# Designing a nanobody against a halobacterial DUF3006 protein

This site poses the problem of making close contact with a surface rich in carboxylates. The target, a DUF3006 domain-containing protein from Halobacteria, presents a largely nonpolar stretch of strand among acidic side chains, and any polar group buried there needs a partner to replace the water it loses. All structures and binding effects here are model predictions, not experimental findings.

Target sequence: MSDGTYTATVDRIEEGIAVCLLESEGEVIDERRLDAGELPDDCGEGTVLEIELRNDEVVALTPDRGESERRRERAQSRFDRLSRRPDEER

Starting nanobody: EVQLVESGGGVVQPGGSLRLSCVASRITVSSTNMAWYRQTPGNQRDWLATIFKNGRTSYADSVKGRFTVSRDNAKNTVYLQMNSLRPEDTALYYCRDVSYDYWGQGTLVTVSS

In silico complex, binder last:
Amino acid sequence: MSDGTYTATVDRIEEGIAVCLLESEGEVIDERRLDAGELPDDCGEGTVLEIELRNDEVVALTPDRGESERRRERAQSRFDRLSRRPDEER
Amino acid sequence: EVQLVESGGGVVQPGGSLRLSCVASRITVSSTNMAWYRQTPGNQRDWLATIFKNGRTSYADSVKGRFTVSRDNAKNTVYLQMNSLRPEDTALYYCRDVSYDYWGQGTLVTVSS
């Protein structure tokens, strides 16, 4: 992996291991498995991080709280549009 | 407000040692990931070392074996012990709360013969 900052998503946390999916240009390009104790306190499954790599090592993990919230808001908006039909089926 | 205050910089001869301190307020250094960076004029800030919440440390190859990051939780302080200093270590040194992207003001280290 080239040095740099990557957007990543915490895909899952299992038995103290966080599996983070690294993204570039809208694509998942790699994953990293981290000790969950290295995650910022408010970074659970589904949250977005910026991960800094140097010499293929994770050296920084910064929450992207704005992008996490934006992704949640988009998912809710899609759900609301798709579920408007229940009133019509009574 | 979160504040990070670096100190301990100065002028030292090649081969010398310095210990930098980063005193934090409004955050607890053991509850976040903390890092040291340095910057020379006209260049980007270079990562040097990280100490993670769980105590794991990581170092850039250029300083591995010469620099040691540590913390003292009772003093809410992160340290950078710098040994075997070289003229190319001359820079402005910053500490950073990586989890929340807070930066200190920097402390200047000059290594000159």

Numbering runs sequentially along each chain rather than following an antibody scheme. Every replacement is in the nanobody, and each mutant is compared with the parent sequence, meaning the best design so far.

## Asparagine in place of Ser99

Ser99, in CDR3, rests against target Pro40. With asparagine here, predicted affinity falls. The mutant has no reliable pose, though a larger amide may fit poorly beside the proline ring.

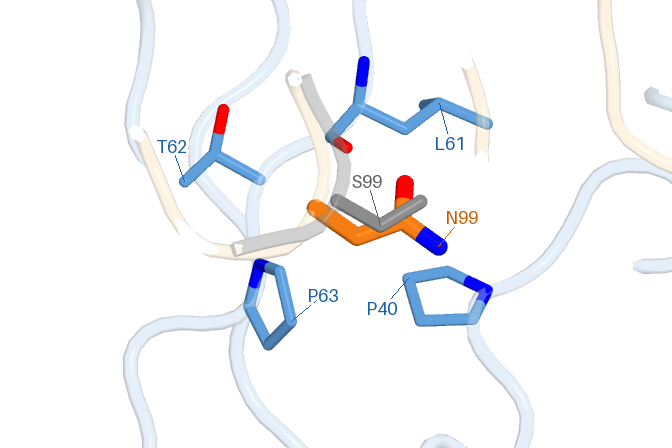
Asparagine in place of Ser99 near target Pro40 and Thr62, with the old side chain gray, the new one orange and target residues blue. These views use one predicted model apiece and draw its polar contacts as dashes; a bond that most other predictions lack is treated as absent in the text.

## Tryptophan in place of Phe52

Phe52, in CDR2, packs against target Glu38 and Val59. Tryptophan is predicted to bind more tightly, and this mutant becomes the parent sequence. The indole keeps both contacts and adds target Val58, Ala60 and Leu61. Broader coverage of the strand probably outweighs the loss of a hydrogen bond from nanobody Ser58 to target Glu57.

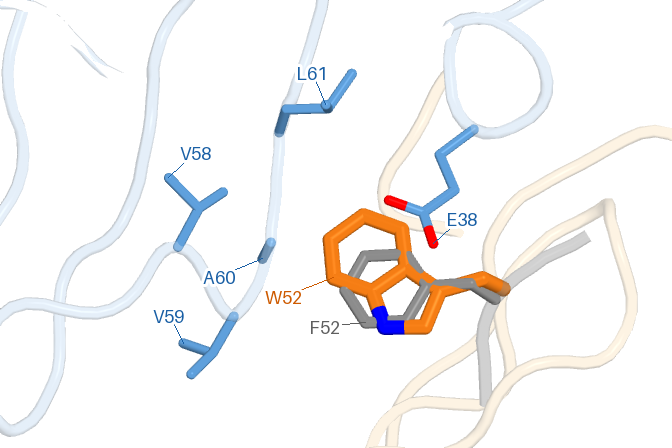
Tryptophan in place of Phe52, with target Glu38 and Val58 through Leu61.

## Tyrosine in place of Arg96

Arg96, in CDR3, forms a salt bridge with target Glu52. Predicted affinity falls sharply with tyrosine. No dependable pose emerges, but a neutral ring presumably cannot compensate the carboxylate as arginine does.

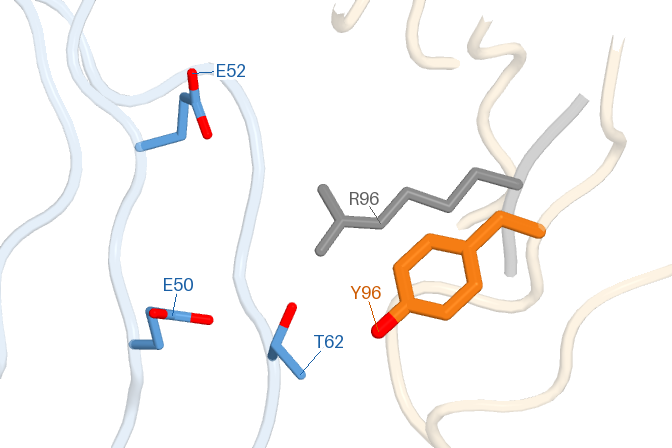
Tyrosine in place of Arg96, with target Glu50, Glu52 and Thr62.

## Lysine in place of Arg96

Lysine retains the positive charge that Arg96 offers target Glu52. The mutant is predicted to bind much more weakly, and its pose is uncertain. Charge alone seems insufficient: arginine's reach and flat array of hydrogen-bond donors may both matter.

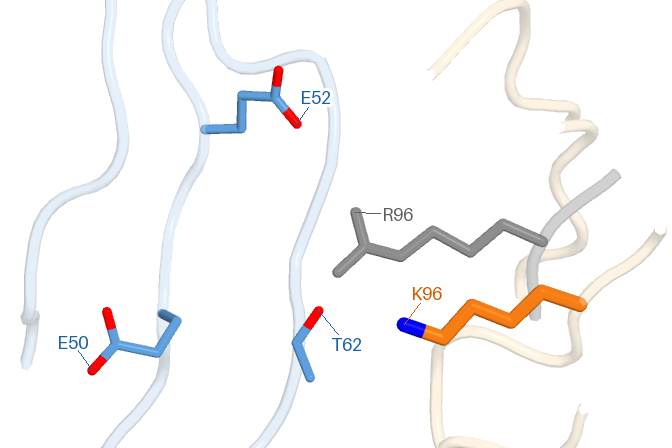
Lysine in place of Arg96, with target Glu50, Glu52 and Thr62.

## Glycine in place of Arg96

Glycine removes the side chain that pairs with target Glu52. This is predicted to destabilize the complex greatly, leaving no trustworthy pose. Together, the three replacements suggest a specific need for the guanidinium group.

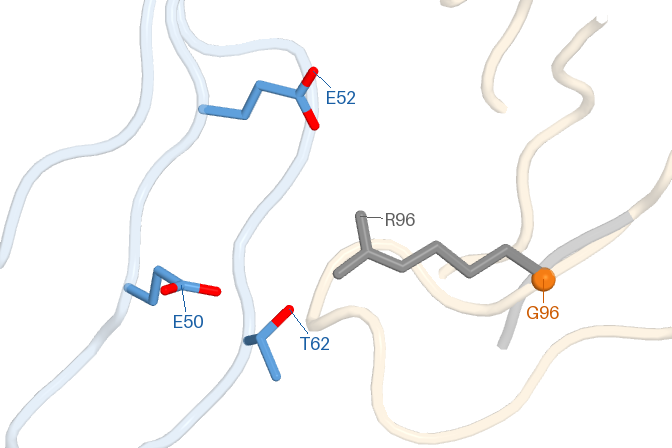
Glycine in place of Arg96, laid onto the parent's pose, with target Glu50, Glu52 and Thr62.

## Tyrosine in place of Asn33

Asn33, in CDR1, hydrogen-bonds to the backbone of target Glu38. Tyrosine brings a large fall in predicted affinity. The binding mode is unresolved, but the ring may be too bulky for a position so near the target's main chain.

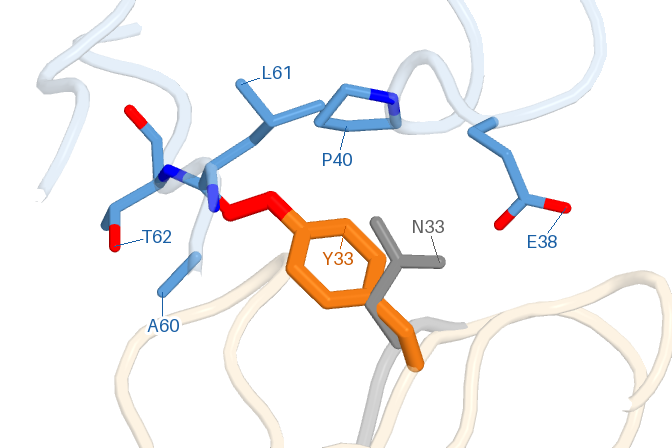
Tyrosine in place of Asn33, with target Glu38, Pro40 and Leu61.

## Aspartate in place of Asn54

Asn54, in CDR2, hydrogen-bonds to target Asp35 and Glu38 and also packs against the latter. The aspartate mutant is predicted to bind far more weakly and lacks a convincing pose. Repulsion is the likely cause, since a donor facing two carboxylates becomes a third negative charge.

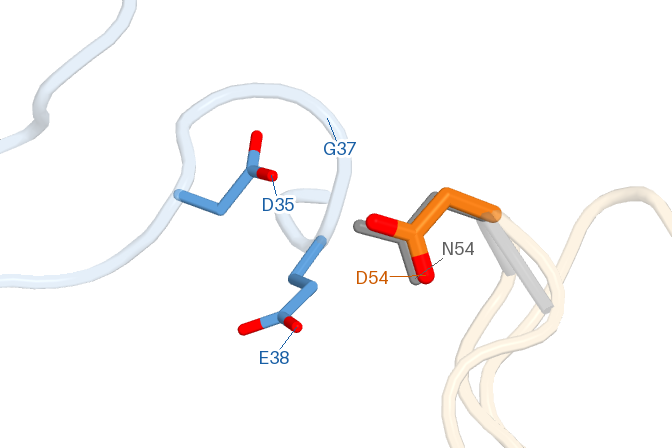
Aspartate in place of Asn54, laid onto the parent's pose, with target Asp35, Gly37 and Glu38.

## Serine in place of Tyr100

Tyr100, in CDR3, lies against Arg65 on a target helix. Serine leaves predicted affinity about the same, so the parent sequence stays. The new residue makes no lasting contact, and nanobody Ser99 loses a backbone hydrogen bond to that arginine, while nanobody Lys53 gains packing on target Glu38. The ring's contribution appears small or easily offset.

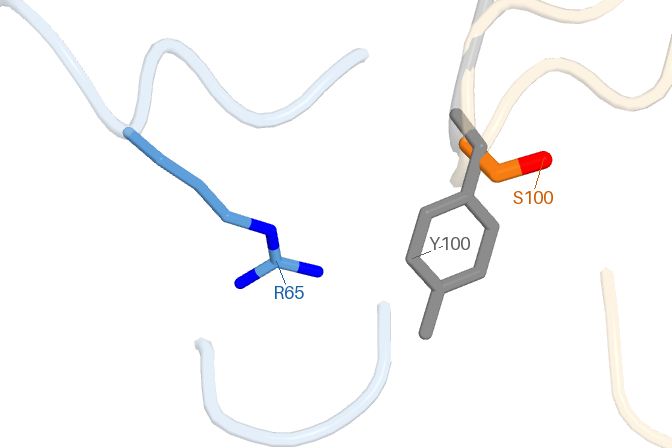
Serine in place of Tyr100, with target Arg65.

## Tyrosine in place of Val98

Val98, in CDR3, packs on target Ala60 and Leu61 and makes a backbone hydrogen bond to target Thr62. Tyrosine is predicted to destabilize the complex severely. With no reliable pose, one can only suspect that its long, hydroxyl-tipped side chain fits badly against the strand.

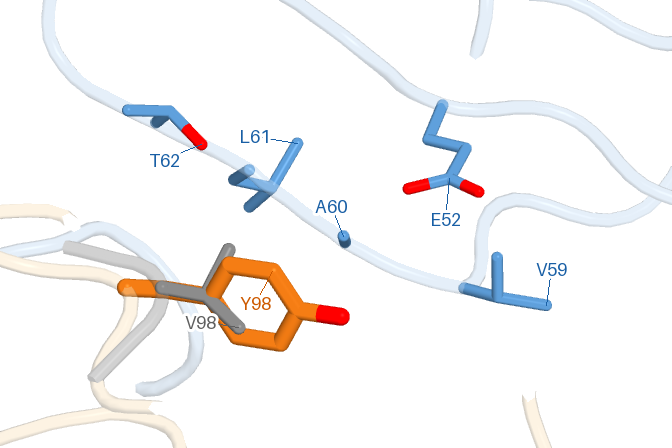
Tyrosine in place of Val98, with target Glu52 and Val59 through Thr62.

## Tyrosine in place of Arg56

Arg56, in CDR2, forms a salt bridge with target Glu38. Predicted affinity drops steeply with tyrosine, and the pose becomes uncertain. The lost charge, the rigid ring or both could be responsible.

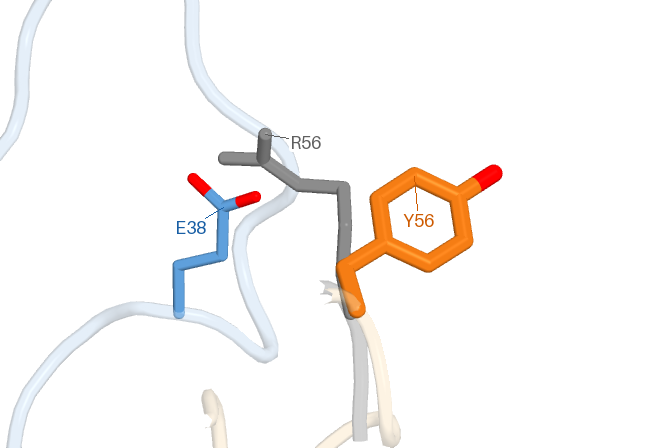
Tyrosine in place of Arg56, with target Glu38.

## Valine in place of Thr50

Thr50, in CDR2, hydrogen-bonds to the backbone of target Val59. The valine mutant is predicted to bind much more weakly and finds no dependable pose. Valine has nearly the same shape as threonine, which points to the missing hydroxyl: the target's backbone may be left without a partner.

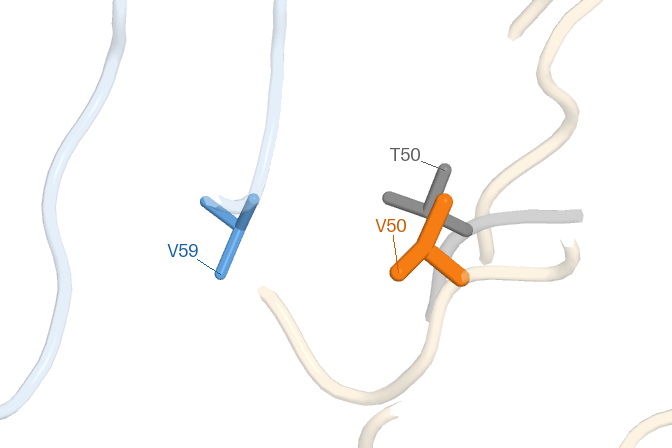
Valine in place of Thr50, with target Val59.

## Valine in place of Asn33

Valine removes the amide through which Asn33 bonds to the backbone of target Glu38. Predicted affinity is essentially unchanged, and asparagine is retained. Val33 only grazes the glutamate. Nanobody Lys53 and Asn54 gain backbone hydrogen bonds to it, and Lys53 takes over packing from Asn54, while nanobody Arg56 loses its salt bridge. Neighbors can apparently compensate when position 33 stays compact.

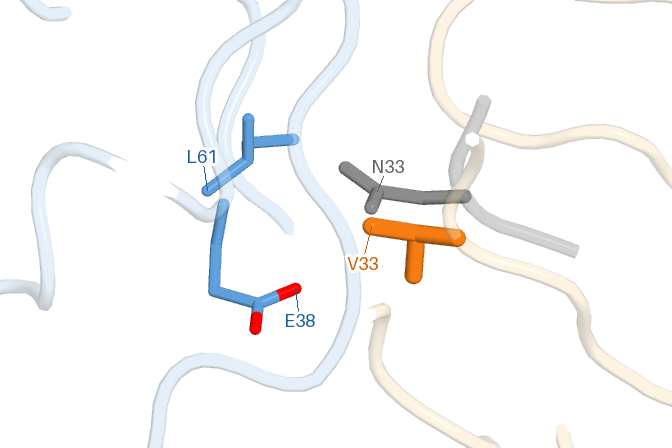
Valine in place of Asn33, with target Glu38 and Leu61.

## Valine in place of Trp52

Trp52 spans target Glu38 and Val58 through Leu61. Shrinking it to valine is predicted to destabilize the complex strongly. No clear pose results, but valine is probably too short to cover this patch, consistent with tryptophan's advantage over phenylalanine.

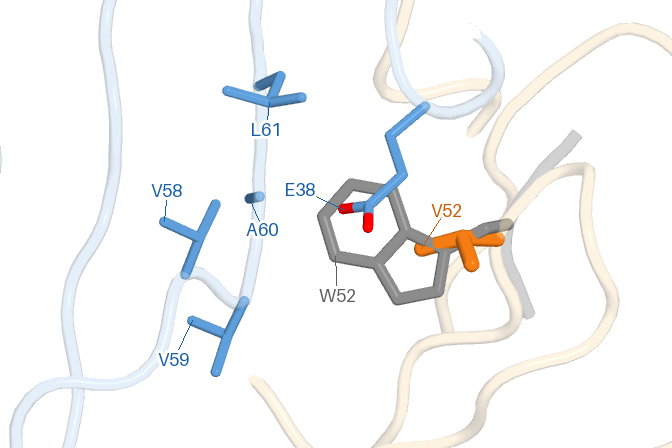
Valine in place of Trp52, with target Glu38 and Val58 through Leu61.

## Aspartate in place of Val98

This replacement puts a charge where Val98 meets target Ala60, Leu61 and Thr62. Predicted affinity holds roughly level, and valine stays. Asp98 touches target Pro40 instead, while nanobody Ser99 loses that proline and nanobody Trp52 loses target Ala60. The contacts do not explain why this costs so little.

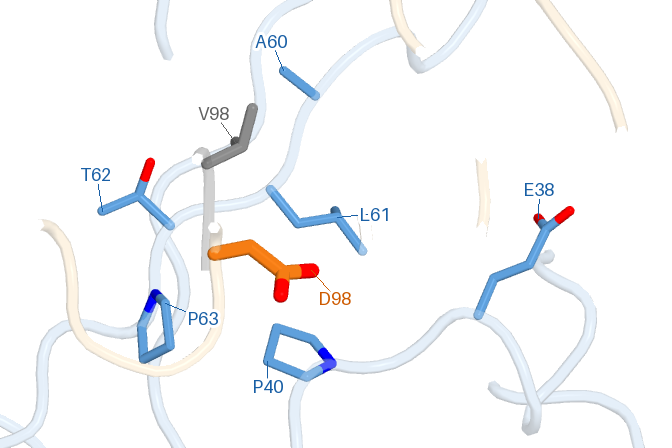
Aspartate in place of Val98, with target Pro40, Ala60, Leu61 and Thr62.

## Lysine in place of Asn54

Asn54 offers a neutral amide to target Asp35 and Glu38. Lysine is predicted to stabilize the complex and joins Trp52 in the parent sequence. It forms a salt bridge with target Asp35 and packs along target Gly37 and Glu38. The order of aspartate, asparagine and lysine suggests that this acidic corner rewards positive charge.

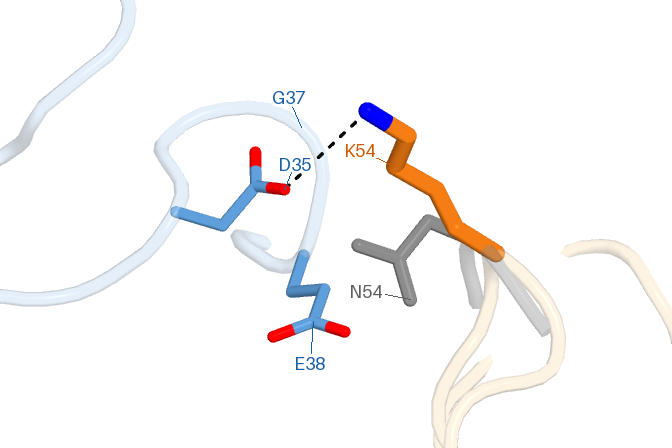
Lysine in place of Asn54, with target Asp35, Gly37 and Glu38.

## Phenylalanine in place of Val98

In the updated parent sequence, Val98 touches target Ala60 and keeps its backbone hydrogen bond to target Thr62. Phenylalanine makes little difference to predicted affinity and is not carried forward. The ring packs on target Ala60 and Leu61, and nanobody Lys53 gains contact with target Glu38. Losing the hydrogen bond and nanobody Ser99's contact with target Pro40 may cancel those gains.

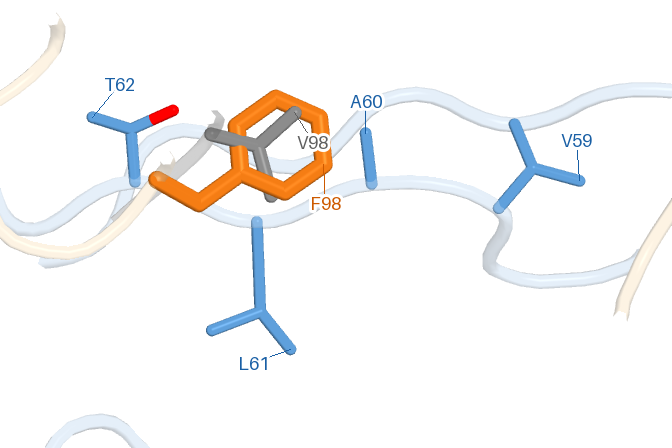
Phenylalanine in place of Val98, with target Val59 through Thr62.

## Leucine in place of Val98

Leucine adds one carbon to Val98, which sits against target Ala60 and bonds to target Thr62. The mutant is predicted to bind much more tightly and becomes the parent sequence. Leu98 packs on both residues without the hydrogen bond, nanobody Ser99 keeps target Pro40, and nanobody Lys53 gains packing on target Glu38. A longer, flexible aliphatic group probably fills the space without disturbing its neighbors.

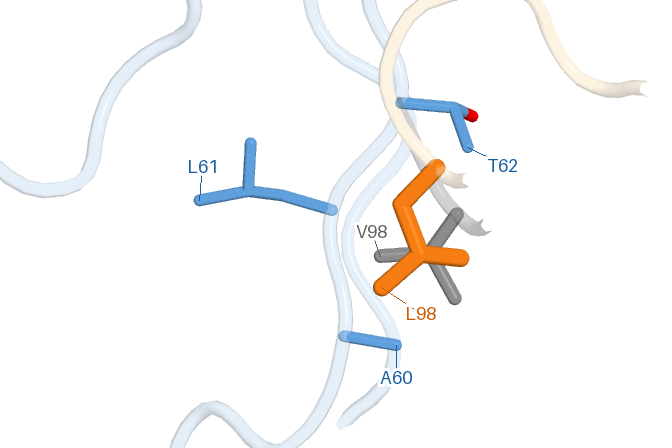
Leucine in place of Val98, with target Ala60, Leu61 and Thr62.

## Tyrosine in place of Leu98

Leu98 lies against target Ala60 and Thr62. With tyrosine, predicted affinity falls a long way. The ring packs on target Ala60 and Leu61, while nanobody Lys54 loses its packing on target Glu38 and nanobody Ser99 loses target Pro40. Since phenylalanine roughly matches valine and tyrosine does not, the hydroxyl may add to the misfit.

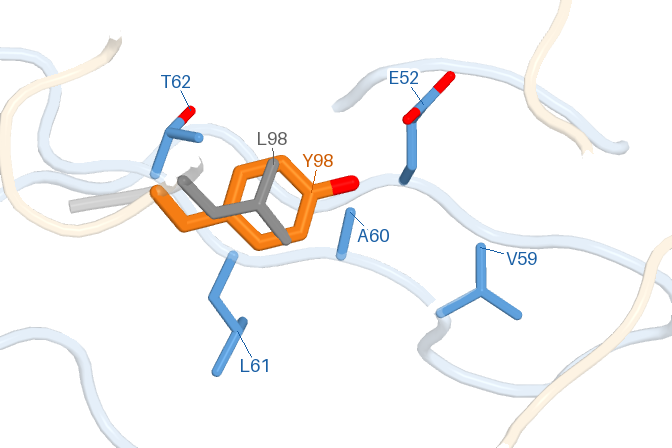
Tyrosine in place of Leu98, with target Glu52 and Val59 through Thr62.

## What the predictions favor

The best design carries tryptophan in place of Phe52, lysine in place of Asn54 and leucine in place of Val98. It has a confidently modelled interface and is predicted to bind much more tightly than the starting nanobody.

Final nanobody: EVQLVESGGGVVQPGGSLRLSCVASRITVSSTNMAWYRQTPGNQRDWLATIWKKGRTSYADSVKGRFTVSRDNAKNTVYLQMNSLRPEDTALYYCRDLSYDYWGQGTLVTVSS

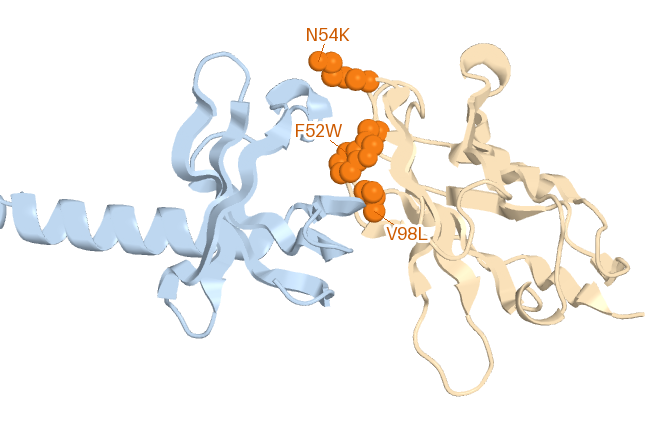
The final complex, with the target pale blue, the nanobody pale orange and the changed side chains as orange spheres.

The predictions favor covering the target's Val58 to Thr62 strand with a broad aromatic at nanobody position 52, leucine at 98 and a hydroxyl at 50 for the backbone. Around that core, they favor positive partners for the target's acids: arginine specifically at 96 for Glu52, lysine at 54 for Asp35 and arginine at 56 near Glu38. Nanobody Lys53 also pairs with target Asp41, and framework residues add contacts, but these are untested.

Nanobody positions 33 and 99 appear best kept small, while 100 tolerates losing its ring. The replacements to avoid are a negative charge at 54, a small residue at 52, loss of the hydroxyl at 50, and tyrosine at 33, 56, 96 or 98.